The starting design is an 88-residue minibinder with three helices, set against a COQ9 family protein from Ferrovibrio sp.

Target: MDSATENHLLPEKRRLLEALLSHAAFDGWTSQALARAAQDCGFEAGLVARAFPGGVFEALDFWVRETDQAMIKAFDARNGNALKIRERIALAVMLRLEIAAPHREALRRALSLAAMPHLAPRFLTQLYRTVDAIWYAAGDTATDFNFYTKRMLLAGVYSATLLTWLDDSSEDFAATRSFLARRIEDVMKIQKARGGLDKLLARLPDPRRFMKRVRPTG

Starting design: NRRMRRRMRRLFRRIVRRYRRLLAADDDDDDDDADEQADALERYLNSELEAYDNAADNGNDADGGLSIIFEGIMQFFDEILAAEEEEQ

In silico complex, binder last:
Amino acid sequence: MDSATENHLLPEKRRLLEALLSHAAFDGWTSQALARAAQDCGFEAGLVARAFPGGVFEALDFWVRETDQAMIKAFDARNGNALKIRERIALAVMLRLEIAAPHREALRRALSLAAMPHLAPRFLTQLYRTVDAIWYAAGDTATDFNFYTKRMLLAGVYSATLLTWLDDSSEDFAATRSFLARRIEDVMKIQKARGGLDKLLARLPDPRRFMKRVRPTG
Amino acid sequence: NRRMRRRMRRLFRRIVRRYRRLLAADDDDDDDDADEQADALERYLNSELEAYDNAADNGNDADGGLSIIFEGIMQFFDEILAAEEEEQ
Repeated sequence: MDSATENHLLPEKRRLLEALLSHAAFDGWTSQALARAAQDCGFEAGLVARAFPGGVFEALDFWVRETDQAMIKAFDARNGNALKIRERIALAVMLRLEIAAPHREALRRALSLAAMPHLAPRFLTQLYRTVDAIWYAAGDTATDFNFYTKRMLLAGVYSATLLTWLDDSSEDFAATRSFLARRIEDVMKIQKARGGLDKLLARLPDPRRFMKRVRPTG
Repeated sequence: NRRMRRRMRRLFRRIVRRYRRLLAADDDDDDDDADEQADALERYLNSELEAYDNAADNGNDADGGLSIIFEGIMQFFDEILAAEEEEQ
């Protein structure tokens, strides 16, 4: 995970990202939006290329990772571990949405790109990283062979909740909160009775070692 | 999108049917719990599909990309269930 280049440029990456999020809402996730963000920051093209060598989509990856980390920190600050598992998952998801809320339109523009075949693997990877971060915040640190089931079902919950949230104009996102609570209840019933399903999924390779390096350490 | 919605509905019905069969074949499971597990999976998948339909009706640009990703995840899930049925 760690890169000496990324550590040296972390403040510059954050400044550039914040400016980029404003432009991405209107211009989309384009090289033009990144160039305008650089101009706003007073950054030369060389610095931008060092900060995000993969361009605008690397900046998007950085935003997702920063948001996942902020969610975990906010969850801990809210003493989320005092809650039951269902409430922990709901809190983590809603905190992540609240952190992203100032840039909801930039996120909508990013998600609309997921239909492009050459970008879909990037968005799938981002989705699994976020789902893993939610489970980490909720306190699931056990390595068991049910790893794939938990991630697949929660990936569905999170993605549908994102869609509901993107169009939600209700006070305090009440509609999103209600939708999320109902989906978590269904998933927890599947997990409670998943003895047979666990046996079915135990045969898959365990990529958990690779994915654990995405999680922030305190 | 209409063709994608029909494809997704067929996939989800197949997943639920396979899951019910696998639960029915498992001698270790309580029959009452098996029905509730299958019902919960069906509610989950139907609610996911409804969320995508609502987003499309609202003109939400994100529905197309997210539904493609979720369909891919569920295609993988269906393959897992199919492999377990064959192995018995």

The binder's second helix runs along the target's L153, F179, D186 and I190, while its third covers the target's L111, F123, M152 and L163. Around this largely hydrophobic contact, the binder's E36, R43 and E87 form salt bridges with the target's K189, D186 and R203. All structures and binding effects here come from computation, not measurement. Every replacement is in the binder, and each variant is made from and compared with the current lead, initially the starting design.

## Positions 66 and 87

What happens with L66->M and E87->L? The pair is expected to reduce affinity. M66 keeps leucine's contacts with the target's L111 and L163 and adds S159, but the binder's Y52 loses its hydrogen bond to that serine. Uncharged L87 gives up the salt bridge to the target's R203. Either loss could matter, and the starting design stays.

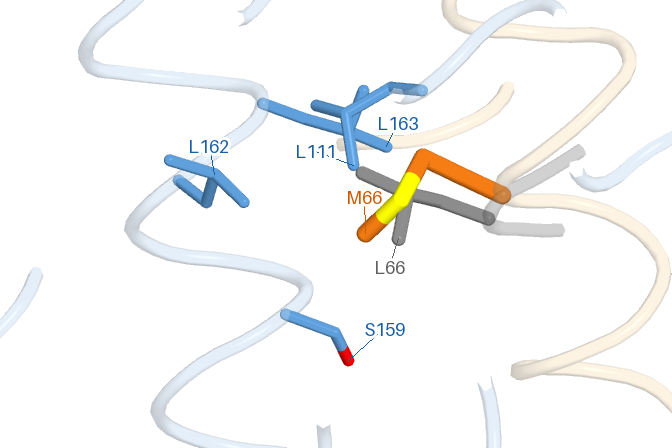
L66->M beside the target's L111, S159 and L163, with the old side chain gray, the new one orange and target residues blue. In every panel, a dashed line is a polar contact in that particular model; a bond that most other predictions lack is treated as absent in the text.

## Positions 26 and 69

How do two amides, D26->N and I69->Q, fare? Predicted affinity falls sharply, and no reliable bound arrangement emerges. Loop residue D26 has no stable contact to lose, whereas I69 rests on the target's F123. A polar group on that hydrophobic surface is the likelier problem, though the pairing leaves this unproven.

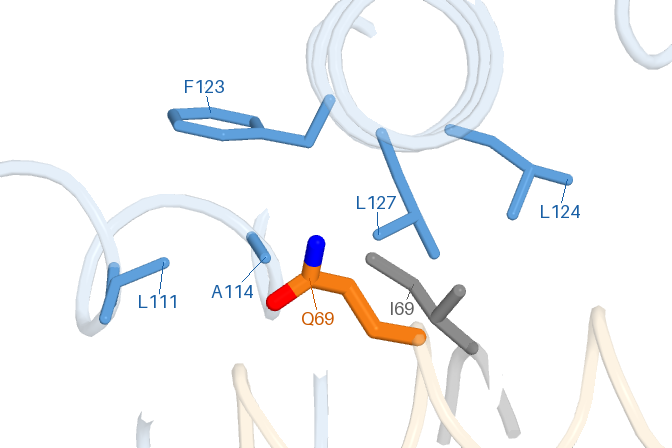
I69->Q near the target's F123, L124 and L127.

## Positions 44 and 77

What if two aromatics give way, through Y44->L and F77->M? This is expected to enhance affinity. Y44 hydrogen-bonds to the backbone of the target's L153; the smaller L44 lies instead against R183, D186, V187 and I190. M77 keeps phenylalanine's contact with the target's M152. The binder's E48 gains a hydrogen bond to the target's V157 backbone, and both E48 and Y52 reach A160, suggesting that the second helix settles more snugly. Both replacements enter the current lead.

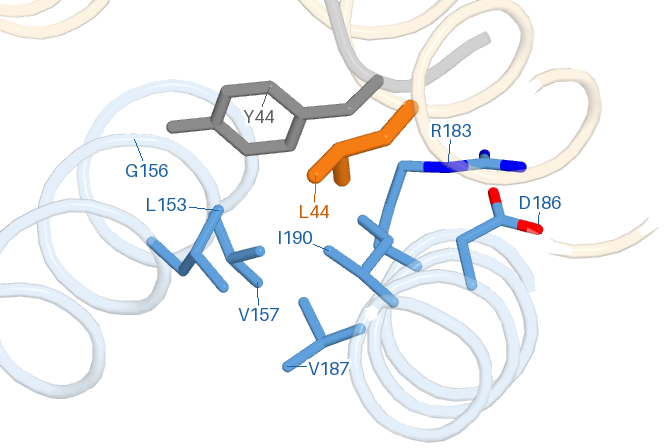
Y44->L among the target's L153, R183, D186, V187 and I190.

## Positions 29 and 76

Do D29->I and F76->Q make a difference? They are expected to leave affinity about the same. I29 only brushes the target's loop at R194 to G196. Q76 trades phenylalanine's hydrophobic contacts with the target's M152 and L200 for a hydrogen bond to Y128, perhaps an even exchange. Neither is kept.

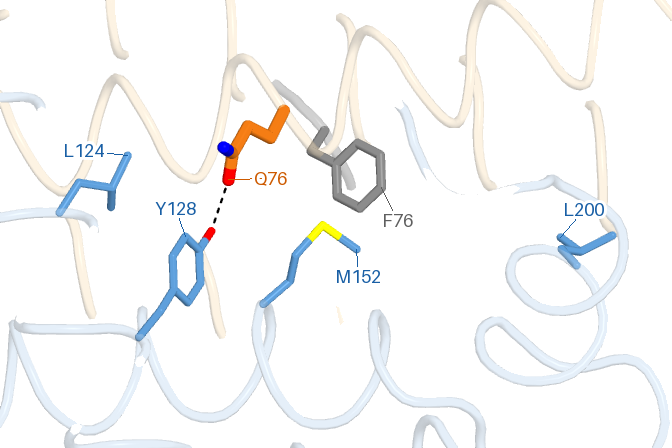
F76->Q with the target's Y128, M152 and L200.

## Positions 36 and 47

Where do E36->D and S47->W take us? A large reduction in affinity is expected. Aspartate keeps the charge but is one carbon shorter, and the salt bridge to the target's K189 disappears. W47 adds the target's F179 to serine's contact with R183, while the binder's A51 loses F179 and L44 loses D186 and V187. The bulky ring may be displacing its neighbors.

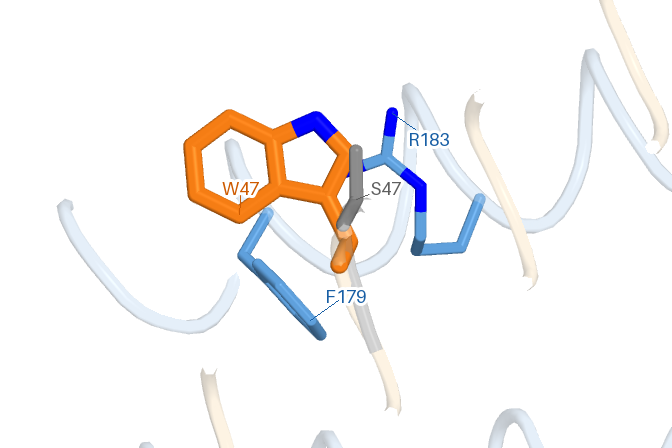
S47->W against the target's F179 and R183.

## Positions 62 and 77

What about the larger side chains of A62->R and M77->W? The model expects reduced affinity. A62 sits against the target's L111, but R62 finds no lasting partner. W77 extends beyond the target's M152 to L153 and L197, yet the binder shifts and its Y52 loses S159 and A160. Local gains apparently come at the expense of the overall fit.

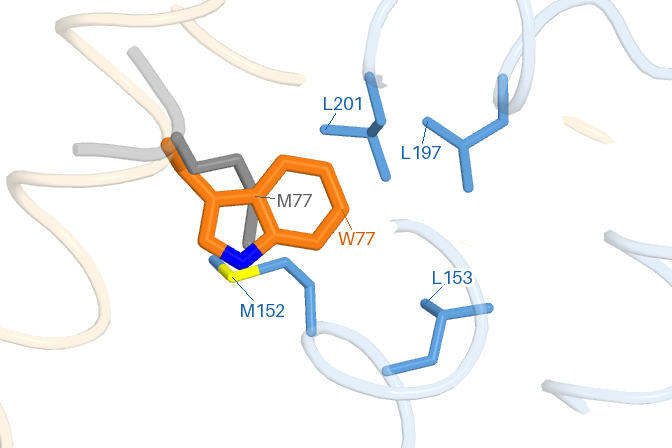
M77->W near the target's M152, L153 and L197, with the old binder laid onto the new pose.

## Positions 44 and 87

What follows from L44->P and E87->Y? Affinity is expected to drop steeply, with no dependable placement of the binder. Proline lacks the backbone hydrogen that a helix needs, so it probably distorts the second helix where it meets the target's D186 and I190. Tyrosine also removes the charge with which E87 now pairs with the target's K199.

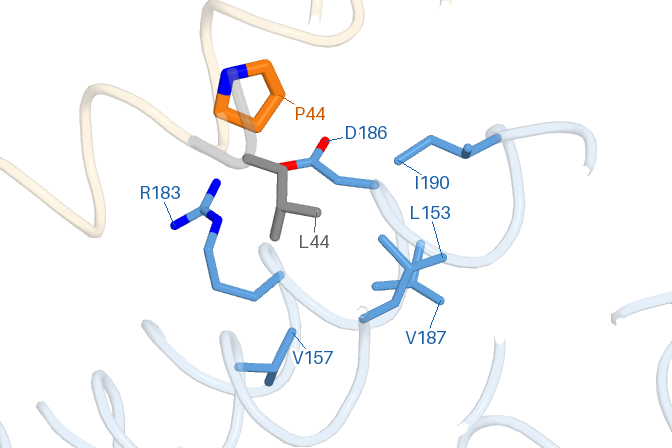
L44->P near the target's R183, D186 and I190, with the variant laid onto the current lead's pose.

## Positions 64 and 65

How does the third helix respond to G64->F and G65->F? Together they are expected to reduce affinity. The glycines only graze the target, whereas F64 lies on its A115 and F65 on A114, A120 and F123. However, the binder's I68 loses A115 and I69 loses F123, so the rings seem to take over surface that was already covered.

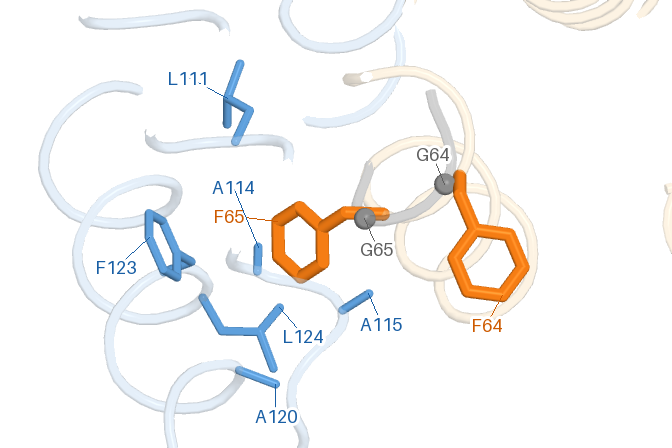
G64->F and G65->F beside the target's A114, A115, A120 and F123.

## Positions 37 and 84

What do Q37->S and E84->L bring? The variant is expected to enhance affinity. S37 hydrogen-bonds to the backbone of the target's I190, where glutamine used Q191. E84 lies by the target's A193 and G196, while L84 meets L200, L201 and L204. Burying leucine among leucines is a plausible gain, although its share cannot be separated from serine's. The binder's D28 also gains a salt bridge to the target's K199, while E36 loses its bridge to K189. This becomes the current lead.

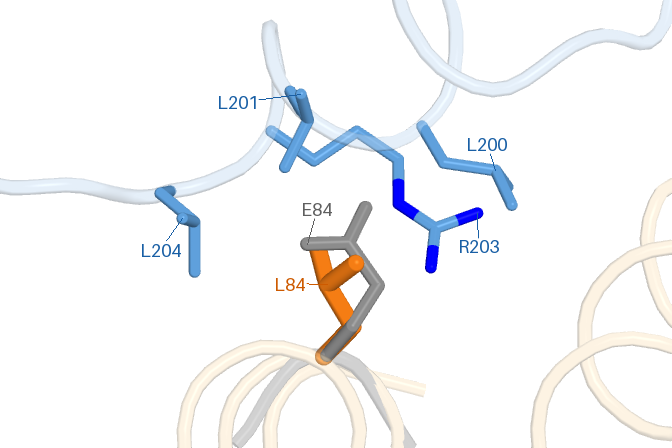
E84->L among the target's L200, L201 and L204, with the old binder laid onto the new pose.

## Positions 43 and 44

And if we shorten two neighbors, with R43->N and L44->A? Reduced affinity is the prediction. N43 turns the salt bridge with the target's D186 into a hydrogen bond. A44 still touches D186 but no longer reaches R183 or I190. Weaker charge pairing and thinner packing may both contribute.

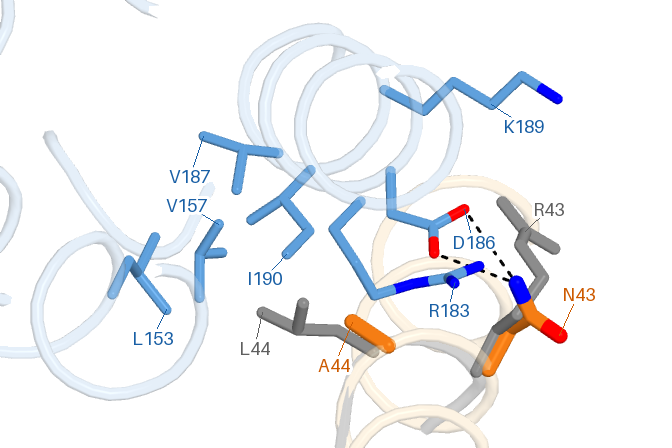
R43->N and L44->A facing the target's R183, D186 and I190.

## Positions 29 and 87

What comes of combining D29->I with E87->L? Expected affinity hardly changes. Position 29 moves from the target's G195 to A193, and position 87 from P205 to R203. In the current lead E87 has no salt bridge to lose, which may explain why leucine is tolerated here. The lead stands.

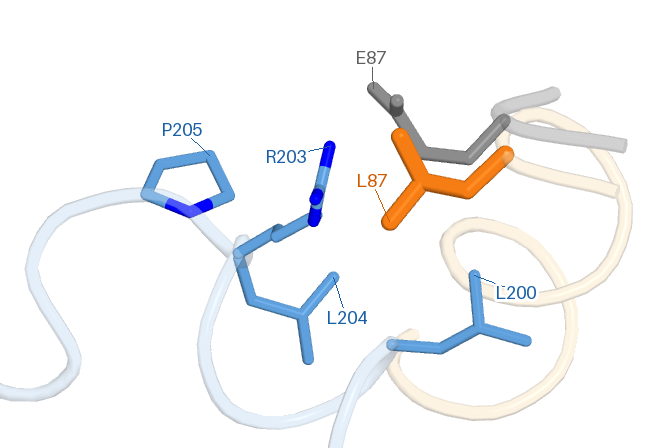
E87->L near the target's R203 and P205.

## Positions 64 and 66

What do two methionines, G64->M and L66->M, do? No appreciable change in affinity is expected, and neither is adopted. M64 rests on the target's A115, and M66 again adds S159 to L111 and L163. This time the binder's Y52 keeps its hydrogen bond, so methionine at 66 need not disrupt it.

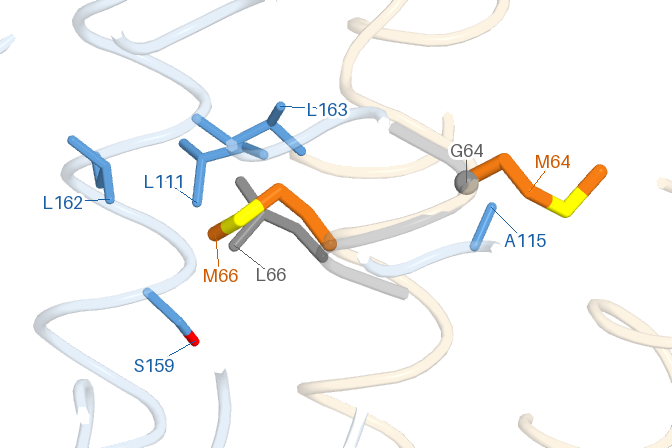
G64->M and L66->M with the target's L111, A115, S159 and L163.

## Positions 41 and 69

How much do L41->G and I69->L matter? They are expected to reduce affinity greatly, and the binder finds no convincing pose. Glycine removes the side chain that covers the target's I190 and tends to loosen helices. Leucine looks the milder change, but its different branching might fit the target's F123 and L124 poorly.

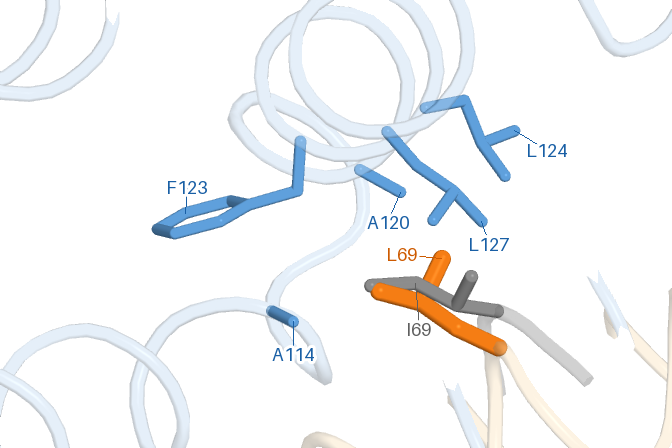
I69->L next to the target's F123, L124 and L127.

## Positions 23 and 33

What is the effect of L23->Y with D33->W? Much lower affinity is predicted. L23, in the first helix, lies on the target's L200, whereas Y23 meets R194 instead. W33 touches the target's A193 as aspartate did. The binder's Y52 loses S159 and A160, and E79 loses its salt bridge to the target's R213, suggesting a disturbance well beyond the replaced residues.

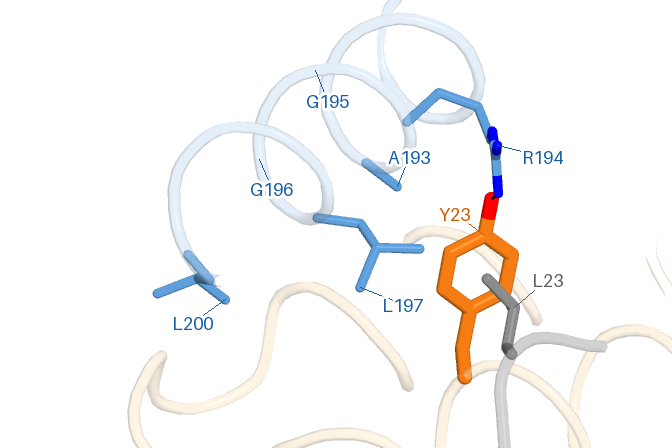
L23->Y near the target's R194 and L200.

## Positions 33 and 41

Suppose we make D33->I and L41->E: what then? A severe loss of affinity is expected, with the bound arrangement left uncertain. Glutamate would put a charge against the target's hydrophobic I190. Isoleucine also removes an aspartate near the start of the second helix, where negative charge is often stabilizing, so either could be responsible.

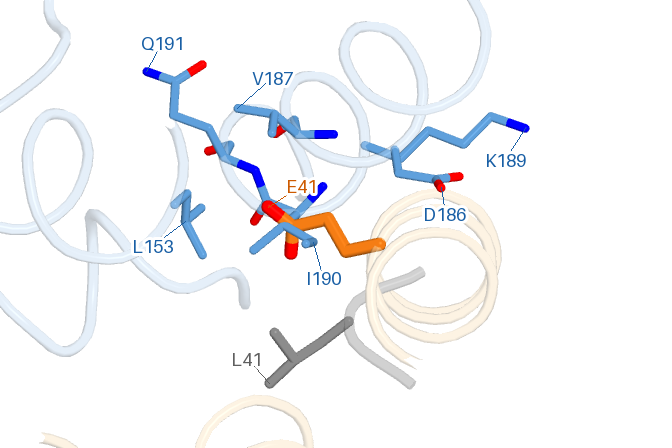
L41->E near the target's V187 and I190, with the variant laid onto the current lead's pose.

## Positions 60 and 70

How does the target receive N60->E and F70->Q? The pair is expected to reduce affinity markedly. N60 hydrogen-bonds to both the target's R108 and D167; glutamate forms a salt bridge with the first but brings like charge close to the second. Q70 loses the contact that phenylalanine makes with the target's G156, and the binder's Y52 loses its bond to S159. Repulsion and lost packing probably outweigh the new bridge.

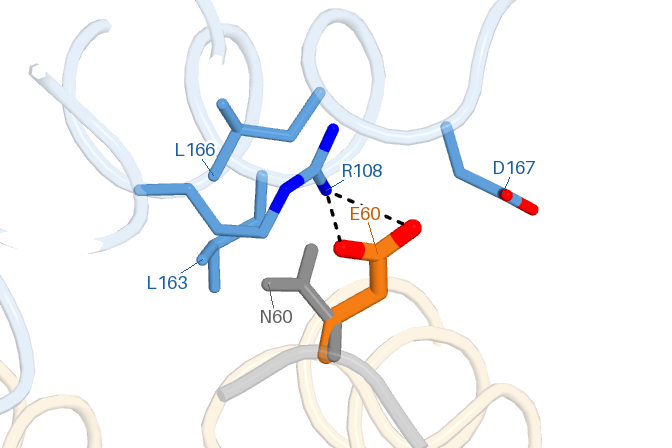
N60->E by the target's R108 and D167.

## Positions 44 and 66

What do we get from L44->W and L66->F? Affinity is expected to decline. W44 spreads onto the target's L153, G156, V157 and V187, and F66 adds S159 and L162. Meanwhile the binder's E48 loses its bond to the target's V157 backbone, and both E48 and Y52 leave A160. These contacts arrived when Y44 was replaced, hinting that a large ring here props the helix away.

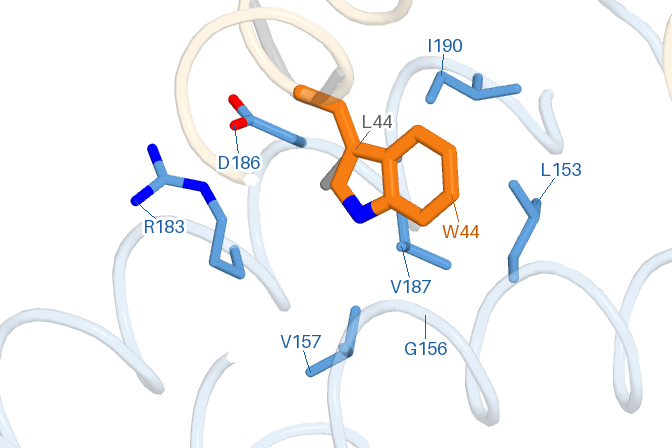
L44->W among the target's L153, G156, V157 and I190.

## Positions 23 and 37

What results from L23->N and S37->E? Expected affinity is far lower. N23 leaves the target's L200 and only skims G195. E37 swaps serine's hydrogen bond to the target's I190 backbone for one to G196, and lies against I190 and A193. Losing hydrophobic cover while placing a charge on nonpolar surface could explain the drop.

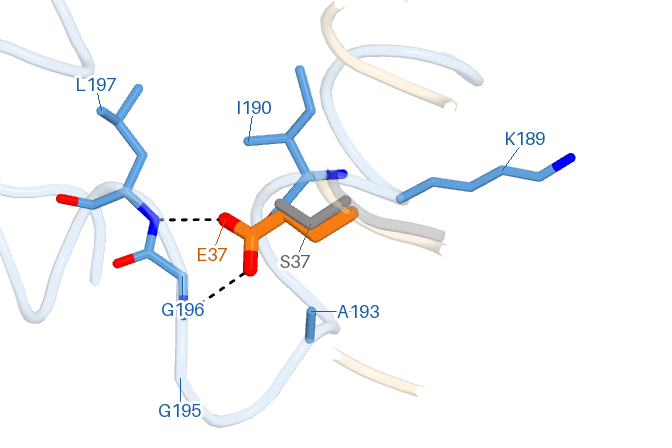
S37->E beside the target's I190, A193 and G196.

## What the target asks of a binder

The best design carries Q37->S, Y44->L, F77->M and E84->L. It has a confidently modelled interface and is predicted to bind more tightly than the start.

Final design: NRRMRRRMRRLFRRIVRRYRRLLAADDDDDDDDADESADALERLLNSELEAYDNAADNGNDADGGLSIIFEGIMQFMDEILAALEEEQ

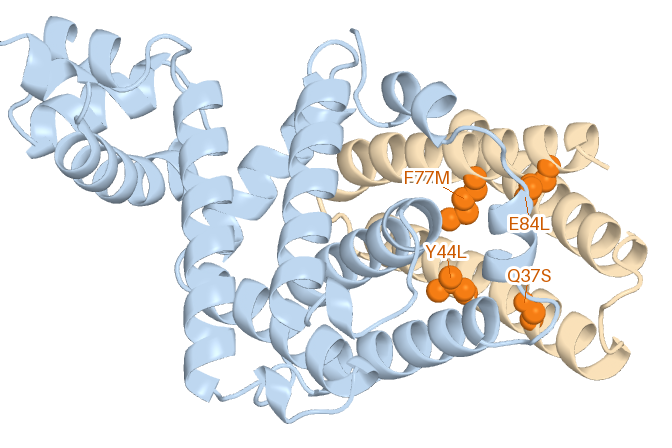
The whole final complex, with the target pale blue, the binder pale orange and side chains that differ from the start as orange spheres.

Since replacements came in pairs, lessons about single positions remain inferences. The predictions favor medium-sized hydrophobic side chains on the binder: L41 and L44 on the target's I190, M77 on M152 and L153, and L23 and L84 on the leucine patch around L200. They also favor keeping the binder's I69 on the target's F123 and L124, F70 on G156, and leucine or methionine at 66 on L111 and L163.

Among polar contacts, they favor the binder's small S37 at the target's I190 backbone, R43 opposite D186, E48 at the V157 backbone, Y52 on S159, and neutral N60 bridging R108 and D167. Binder positions 29, 76 and 87 appear more forgiving.

The predictions argue against proline or glycine in place of the second helix's leucines, and against polar or charged groups at binder positions 23, 41, 69 and 70. They also disfavor large rings at 44, 47, 65 and 77, where touching more of the target tends to come with losses for neighboring residues.